Designing a minibinder against ribosomal RNA small subunit methyltransferase G

The target is ribosomal RNA small subunit methyltransferase G from Mycobacterium sp.

Target sequence: MKHVAPPPTAEAVFGDRLPLAQRYAEFLATAGVERGLIGPRETDRIWDRHILNSAALGESVESGDRIADIGSGAGLPGIPLALARPDVHVTLIEPMQRRCEFLTEVVDALGVAVIVVRGRAENPAVRREVGEMDVVTSRAVGSLDKLATWSMGILREGGRMLALKGARAEAEIEENRRVLARAGAVDVRVLRCGADYLNPPATVVEARRATPSNGRGRPGRSSRR

Starting binder: MSRRTERITVEGITESGVTLTMNVTVPVEPGFTAIVPVQDYDVYVRSTDDPGRYRARVRRRRR

Folding the sequences together gives this model.
């Protein structure tokens, strides 16, 4: 069996929860690969590309935040985030039954305090059930235009979308300016997270849901330092 | 004697028809009913005649 050892930096990120993060890494490397949730070539990158990259979002959330993870799949970024920040409240939204079965097994084995919602983020019943979130997270869930539409539908006014992206993050923002504005996204920008333990840092697209009192939104531009 | 607990996985359908799954910790005691808060939900857990088996339902907390 391939050993999925944590890098030294993982201890600083997870603290006393490092053993749980290690068990999660083992779930990803075994059942995750077997069920096609993660590619077999990703087993060498489980920590830096998946777990620590996901947990890096913890730098951008606040204690008590209600967080929904759209299209959570194997639980990324939602489960690493919940392990790194036990002071936030994470709900995983996943439409596919087989993926929800995996998530249920993880939740049961780890005892992690997350809620698994089976459904699509755009479904009105799901939006009503999990709406008014402080933060919506996502990774590898299609294009930025769809993410923005889905995220704004479940965020509270003033809440934030945090989408893990790759090297094309800035280009995607430019290509989707109108759709982002139409979805009610303001203060769109790119963050770099986890610089102390990731090289390169995690790339995150942040956007805020506009409020009615100042819904004049300025697409893709921050007016402040 | 120290209090024993066990973790259970609860699956429920809300009034909106949404399927939720969560893990909760309950006491290992016969004949109890408990309300366990999880985020915006209350999980109503009761023991059954079968030791170690529980009945639960999930309701969103109203404000």

Every structure and effect described here is predicted by computation, and none is measured.

What happens when the starting binder takes Thr9Tyr, Tyr41His and Arg60Lys together?

Prediction: The effect is negative. Binder position 9 trades its hydrogen bond to target Asp108 for packing against that residue and Thr104. His41 still bonds to target Glu129 but loses tyrosine's contact with Ile115, while Lys60 bonds to the backbone of target Arg128 as well as Glu129. The three effects cannot be separated here.

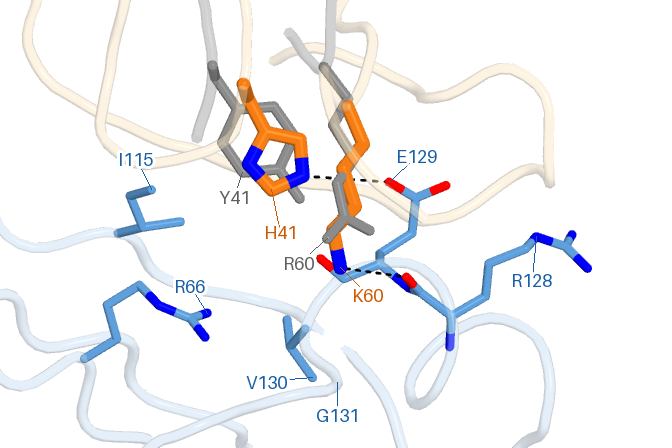
Arg60Lys and Tyr41His near target Ile115, Arg128 and Glu129, with old side chains gray, new ones orange and target residues blue. Only one of the repeated predictions is pictured each time, with dashes for its possible hydrogen bonds; some don't hold up in repeat predictions, and the text doesn't count them.

How does a candidate with Thr21Glu and Asp40Glu fare?

Prediction: It scores far below the starting binder, still our working design. Binder Glu21 keeps the backbone pairing with target Val116 and adds a hydrogen bond to Thr104, and Glu40 preserves the loop's salt bridge to target Arg66. These contacts do not explain the drop.

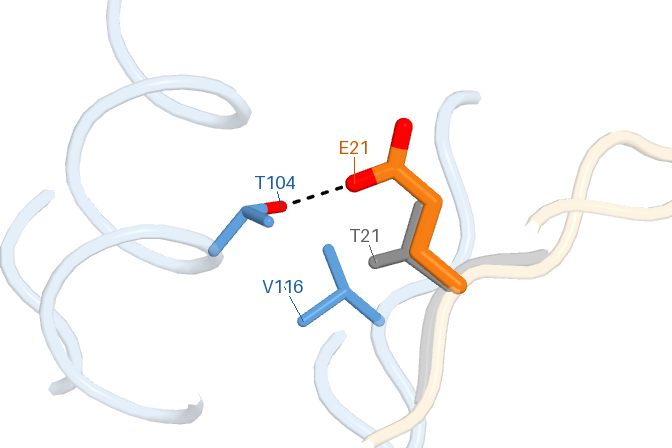
Thr21Glu beside target Thr104 and Val116.

What about Thr21Ile with Thr25Glu?

Prediction: The pair is expected to help, and both mutations enter the working design. On the binder's second strand, Ile21 retains threonine's contacts and now also packs against target Val116. Binder Thr19 gains packing with target Arg118. Position 25 has no lasting target contact before or after, so the added nonpolar surface at 21 is the likelier cause, though it is not tested alone.

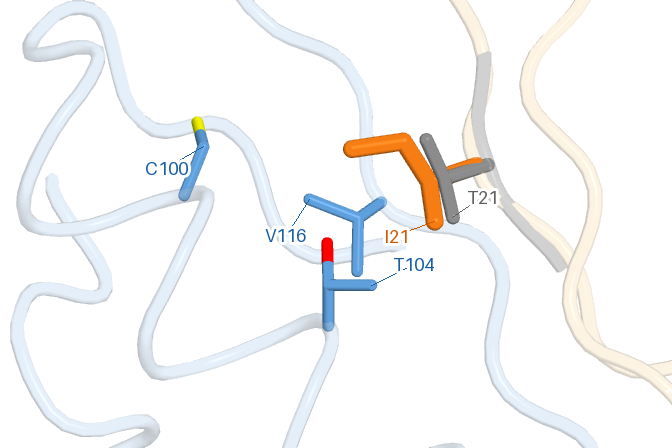
Thr21Ile with target Cys100, Thr104 and Val116.

Does it matter if we change one isomer for another, Ile21Leu?

Prediction: The effect is negative, so isoleucine stays. Binder Leu21 holds on to target Val116 but no longer packs against the helix at Thr104, and binder Leu20 loses target Ile115. Isoleucine branches closer to the backbone, a shape that suits strands and may let it touch the target's helix and strand at once.

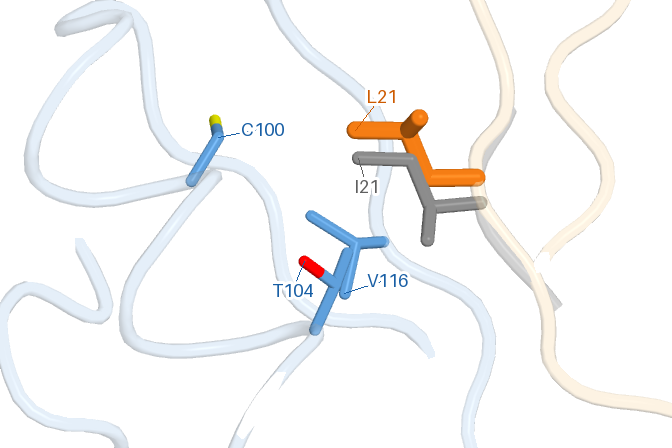
Ile21Leu with target Cys100, Thr104 and Val116.

What do Leu20Arg and Arg63Phe do together?

Prediction: They are very damaging and are dropped. Binder Arg20 lies against target Ile115 and Val117, as leucine does, and also reaches Glu129. At the binder's tail, Phe63 removes a positive charge near target Arg66 but finds no stable contact. Placing a charge on a hydrophobic patch may be costly, although neither mutation is isolated.

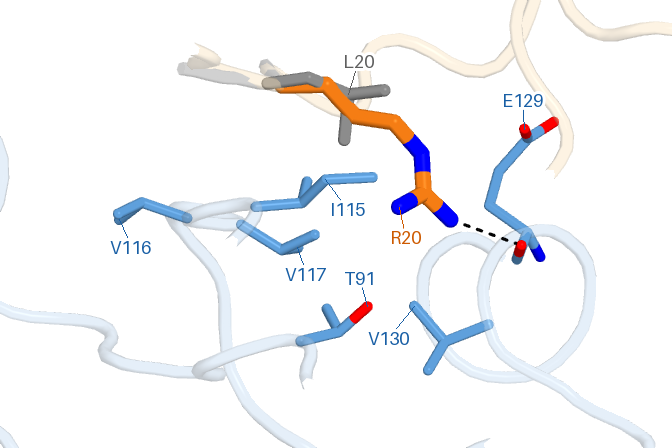
Leu20Arg near target Ile115, Val117 and Glu129.

What does Tyr41His do by itself?

Prediction: Affinity is predicted to be higher, and His41 joins the working design. This smaller ring on the binder's fourth strand gives up target Ile115 but keeps a hydrogen bond to Glu129. Binder Gln39 gains a hydrogen bond to target Thr91, and binder Arg60 gains bonds to the backbone of target Arg128 and Gly131. Histidine may leave these residues room to settle. The first candidate's loss now seems to lie with its other mutations.

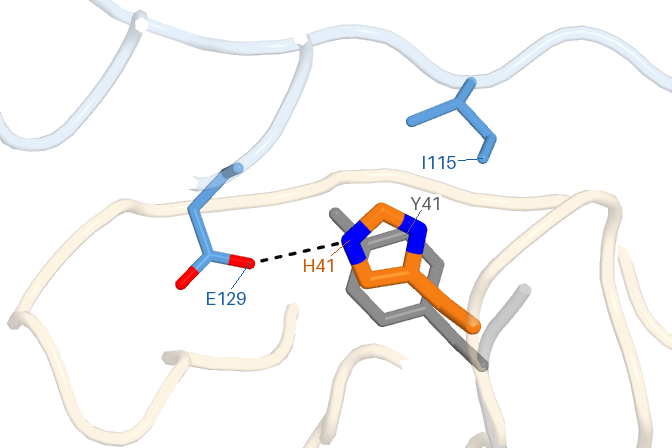
Tyr41His beside target Ile115 and Glu129.

How does the interface respond to Val18Ala?

Prediction: The mutation is expected to hurt, so valine remains. On the binder's second strand, Val18 rests against Ala125, Val126 and Glu129 of a target helix, whereas alanine reaches only Ala125. Binder Ser16 picks up contacts with that helix, but apparently these cannot replace the lost packing.

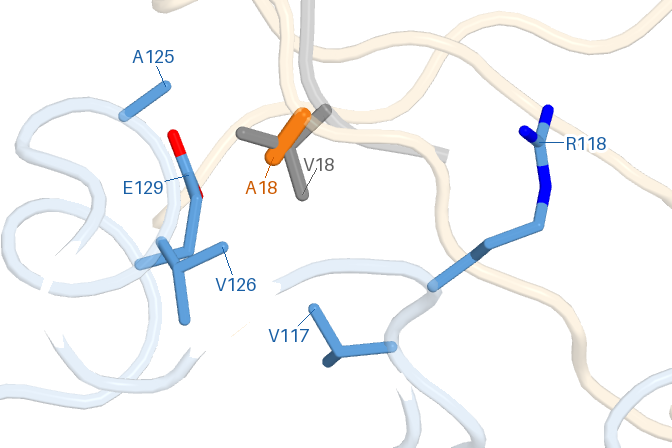
Val18Ala facing target Ala125, Val126 and Glu129.

And if Val38Ile is combined with Gln39Lys?

Prediction: This candidate scores far below the working design and is set aside. Although larger than valine, binder Ile38 only grazes target Ile115. In the adjoining loop, Lys39 keeps target His89 but loses glutamine's packing on Ile115 and its hydrogen bonds to Thr91 and the Val90 backbone. Losing that network plausibly matters, but either mutation could contribute.

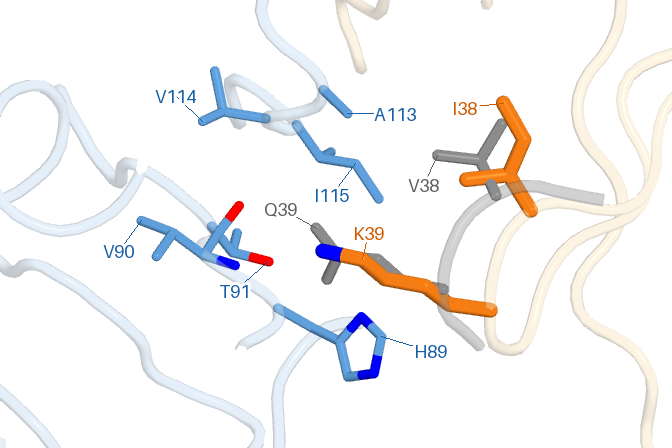
Gln39Lys and Val38Ile near target His89, Val90, Thr91 and Ile115.

What follows from two positive charges on the binder's first strand, Thr9Arg and Thr14Lys?

Prediction: They are tolerated, with about the same predicted affinity, and are not adopted. Binder Arg9 replaces threonine's hydrogen bond to target Asp108 with a salt bridge and also bonds to Thr104. Meanwhile, binder positions 14 and 16 lose their hydrogen bonds to target Glu129, and binder Glu11 loses its salt bridge to target Arg118. Gains and losses may cancel.

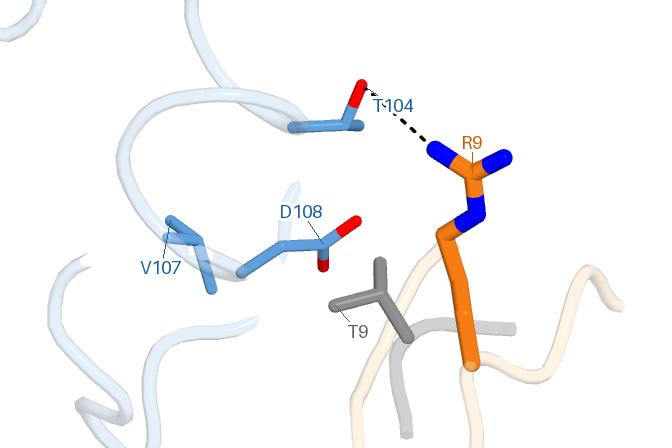
Thr9Arg near target Thr104, Val107 and Asp108.

What if an acid becomes an amide, Asp40Asn?

Prediction: The effect is negative, and aspartate is kept. Binder Asn40 still touches target Arg66 but, being neutral, cannot form the salt bridge. Since the two side chains are nearly the same size, charge is the probable reason.

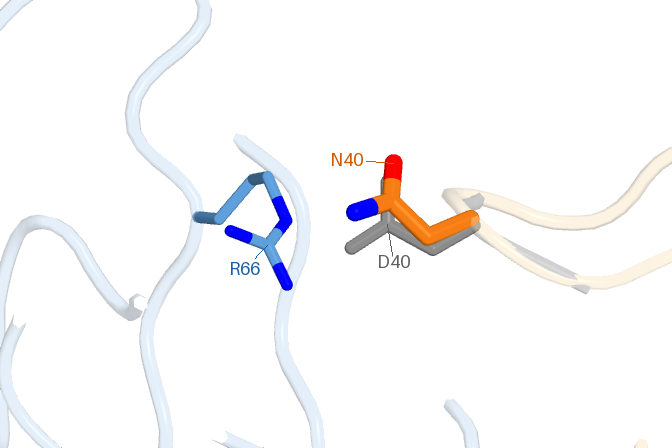
Asp40Asn beside target Arg66.

How does Thr19Ile compare?

Prediction: It scores about level with the working design, which keeps threonine. Either binder residue packs against target Arg118 and pairs with it backbone to backbone, a bond that needs no particular side chain. The salt bridge from binder Glu11 to target Arg118 disappears while binder Arg60 gains target Val130, with little net effect.

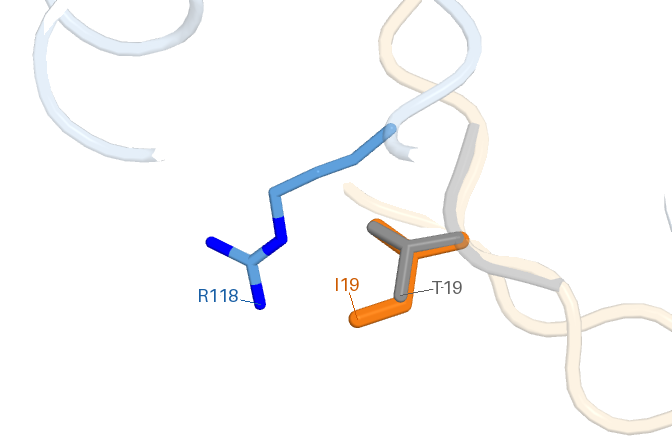
Thr19Ile beside target Arg118.

What does Thr9Tyr do without companions?

Prediction: It is damaging, so Thr9 stays. Binder threonine both packs against and hydrogen-bonds to target Asp108, whereas tyrosine abandons that residue and lies on Thr104. Tyrosine lacks this bond in the first candidate too, while the tolerated arginine forms a salt bridge. A polar partner for target Asp108 therefore seems valuable.

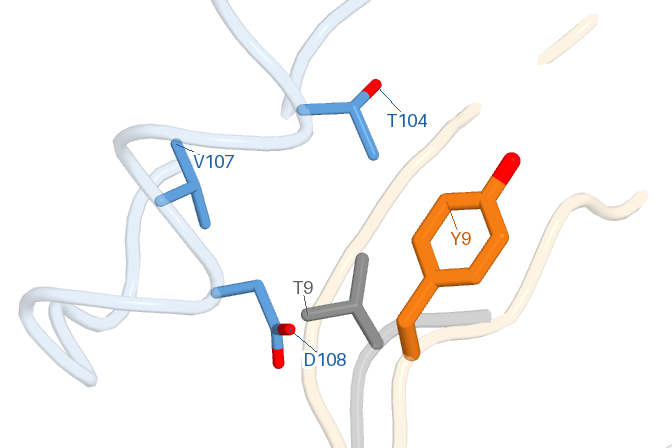
Thr9Tyr near target Thr104, Val107 and Asp108.

Does the choice of basic residue matter in Arg7Lys?

Prediction: The effect is essentially neutral, and arginine is retained. At this point on the binder's first strand, either side chain merely brushes target Gly111, so there seems little to gain or lose.

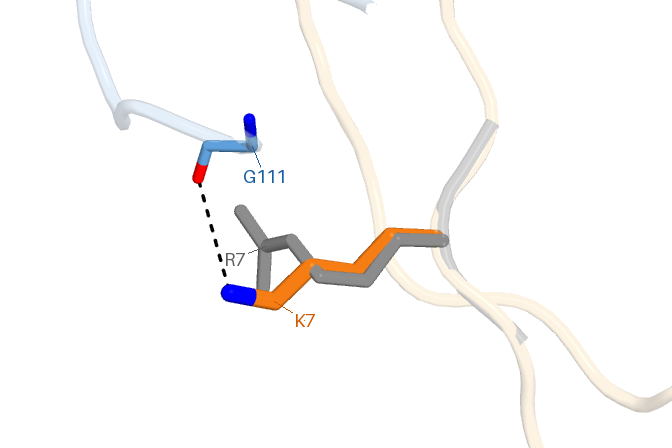
Arg7Lys near target Gly111.

What about an aromatic ring on the binder's fifth strand, Arg60Trp?

Prediction: Affinity is predicted to be much lower, and the mutation is discarded. Binder Arg60 packs against target Glu129 and hydrogen-bonds to the backbone of Arg128, Glu129 and Gly131, where a helix ends. Tryptophan loses these bonds and hardly contacts Glu129. The exposed carbonyls at a helix end probably suit a flexible, positive donor much better than a rigid ring.

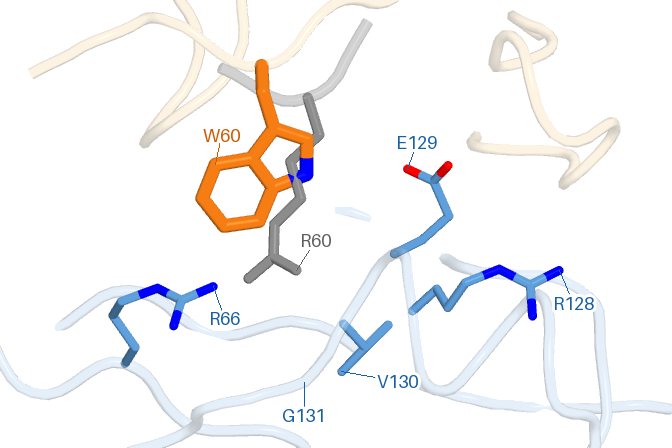
Arg60Trp near target Arg128, Glu129 and Gly131.

What happens with Ser16Thr, Leu20Met and Gln39Arg together?

Prediction: The combination is advantageous, and all three are carried forward. Binder Thr16 keeps serine's hydrogen bond to target Glu129, while Met20 stays on target Val117 but leaves Ile115. Binder Arg39 preserves glutamine's contacts and adds a hydrogen bond to the backbone of target Ala113. Its branched tip may support a network that lysine's single amine does not, but no mutation here can take sole credit.

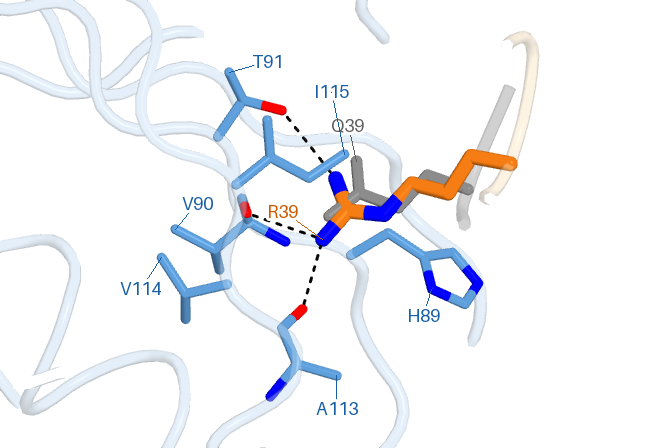
Gln39Arg among target His89, Val90, Thr91, Ala113 and Ile115.

This last candidate is the best overall, carrying Ser16Thr, Leu20Met, Thr21Ile, Thr25Glu, Gln39Arg and Tyr41His. It scores far above the start, and its interface is predicted with confidence.

Final binder: MSRRTERITVEGITETGVTMIMNVEVPVEPGFTAIVPVRDHDVYVRSTDDPGRYRARVRRRRR

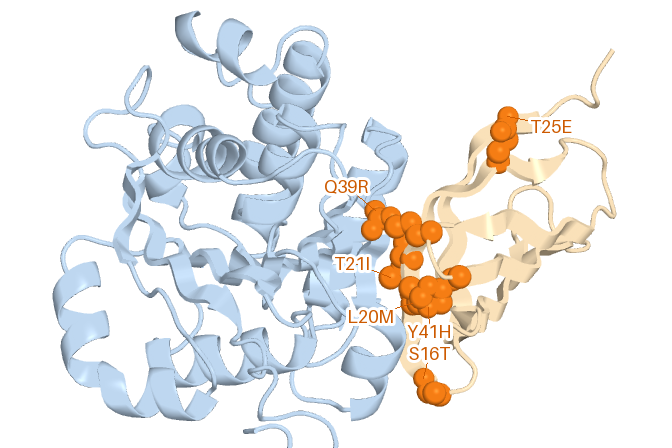
The whole final complex, with the target pale blue, the binder pale orange and side chains that differ from the start as orange spheres.

So what does this target want from a binder? The predictions favor a strand that pairs through binder positions 19 and 21 with the backbone of target Arg118 and Val116. Around that pairing they favor fitted nonpolar side chains: valine at 18 against the helix at target Ala125, isoleucine at 21 spanning target Thr104 and Val116, and methionine or leucine at 20 over target Val117. Binder Met22 and Val38 cover target Ile115.

Among polar contacts, they favor threonine or arginine at binder position 9 for target Asp108, aspartate at 40 for target Arg66, and histidine at 41, which joins binder Thr14 and Thr16 around target Glu129. Arginine suits position 60 at the target helix end, and position 39, where it reaches target Thr91 and nearby backbone. Binder positions 7 and 19 tolerate the similar side chains tried.

The predictions argue against alanine at binder position 18, leucine at 21, a neutral amide at 40, tyrosine at 9 and tryptophan at 60. Glu21, Glu40, Arg20, Phe63, Ile38 and Lys39 also deserve caution, although their large predicted losses arise only in pairs.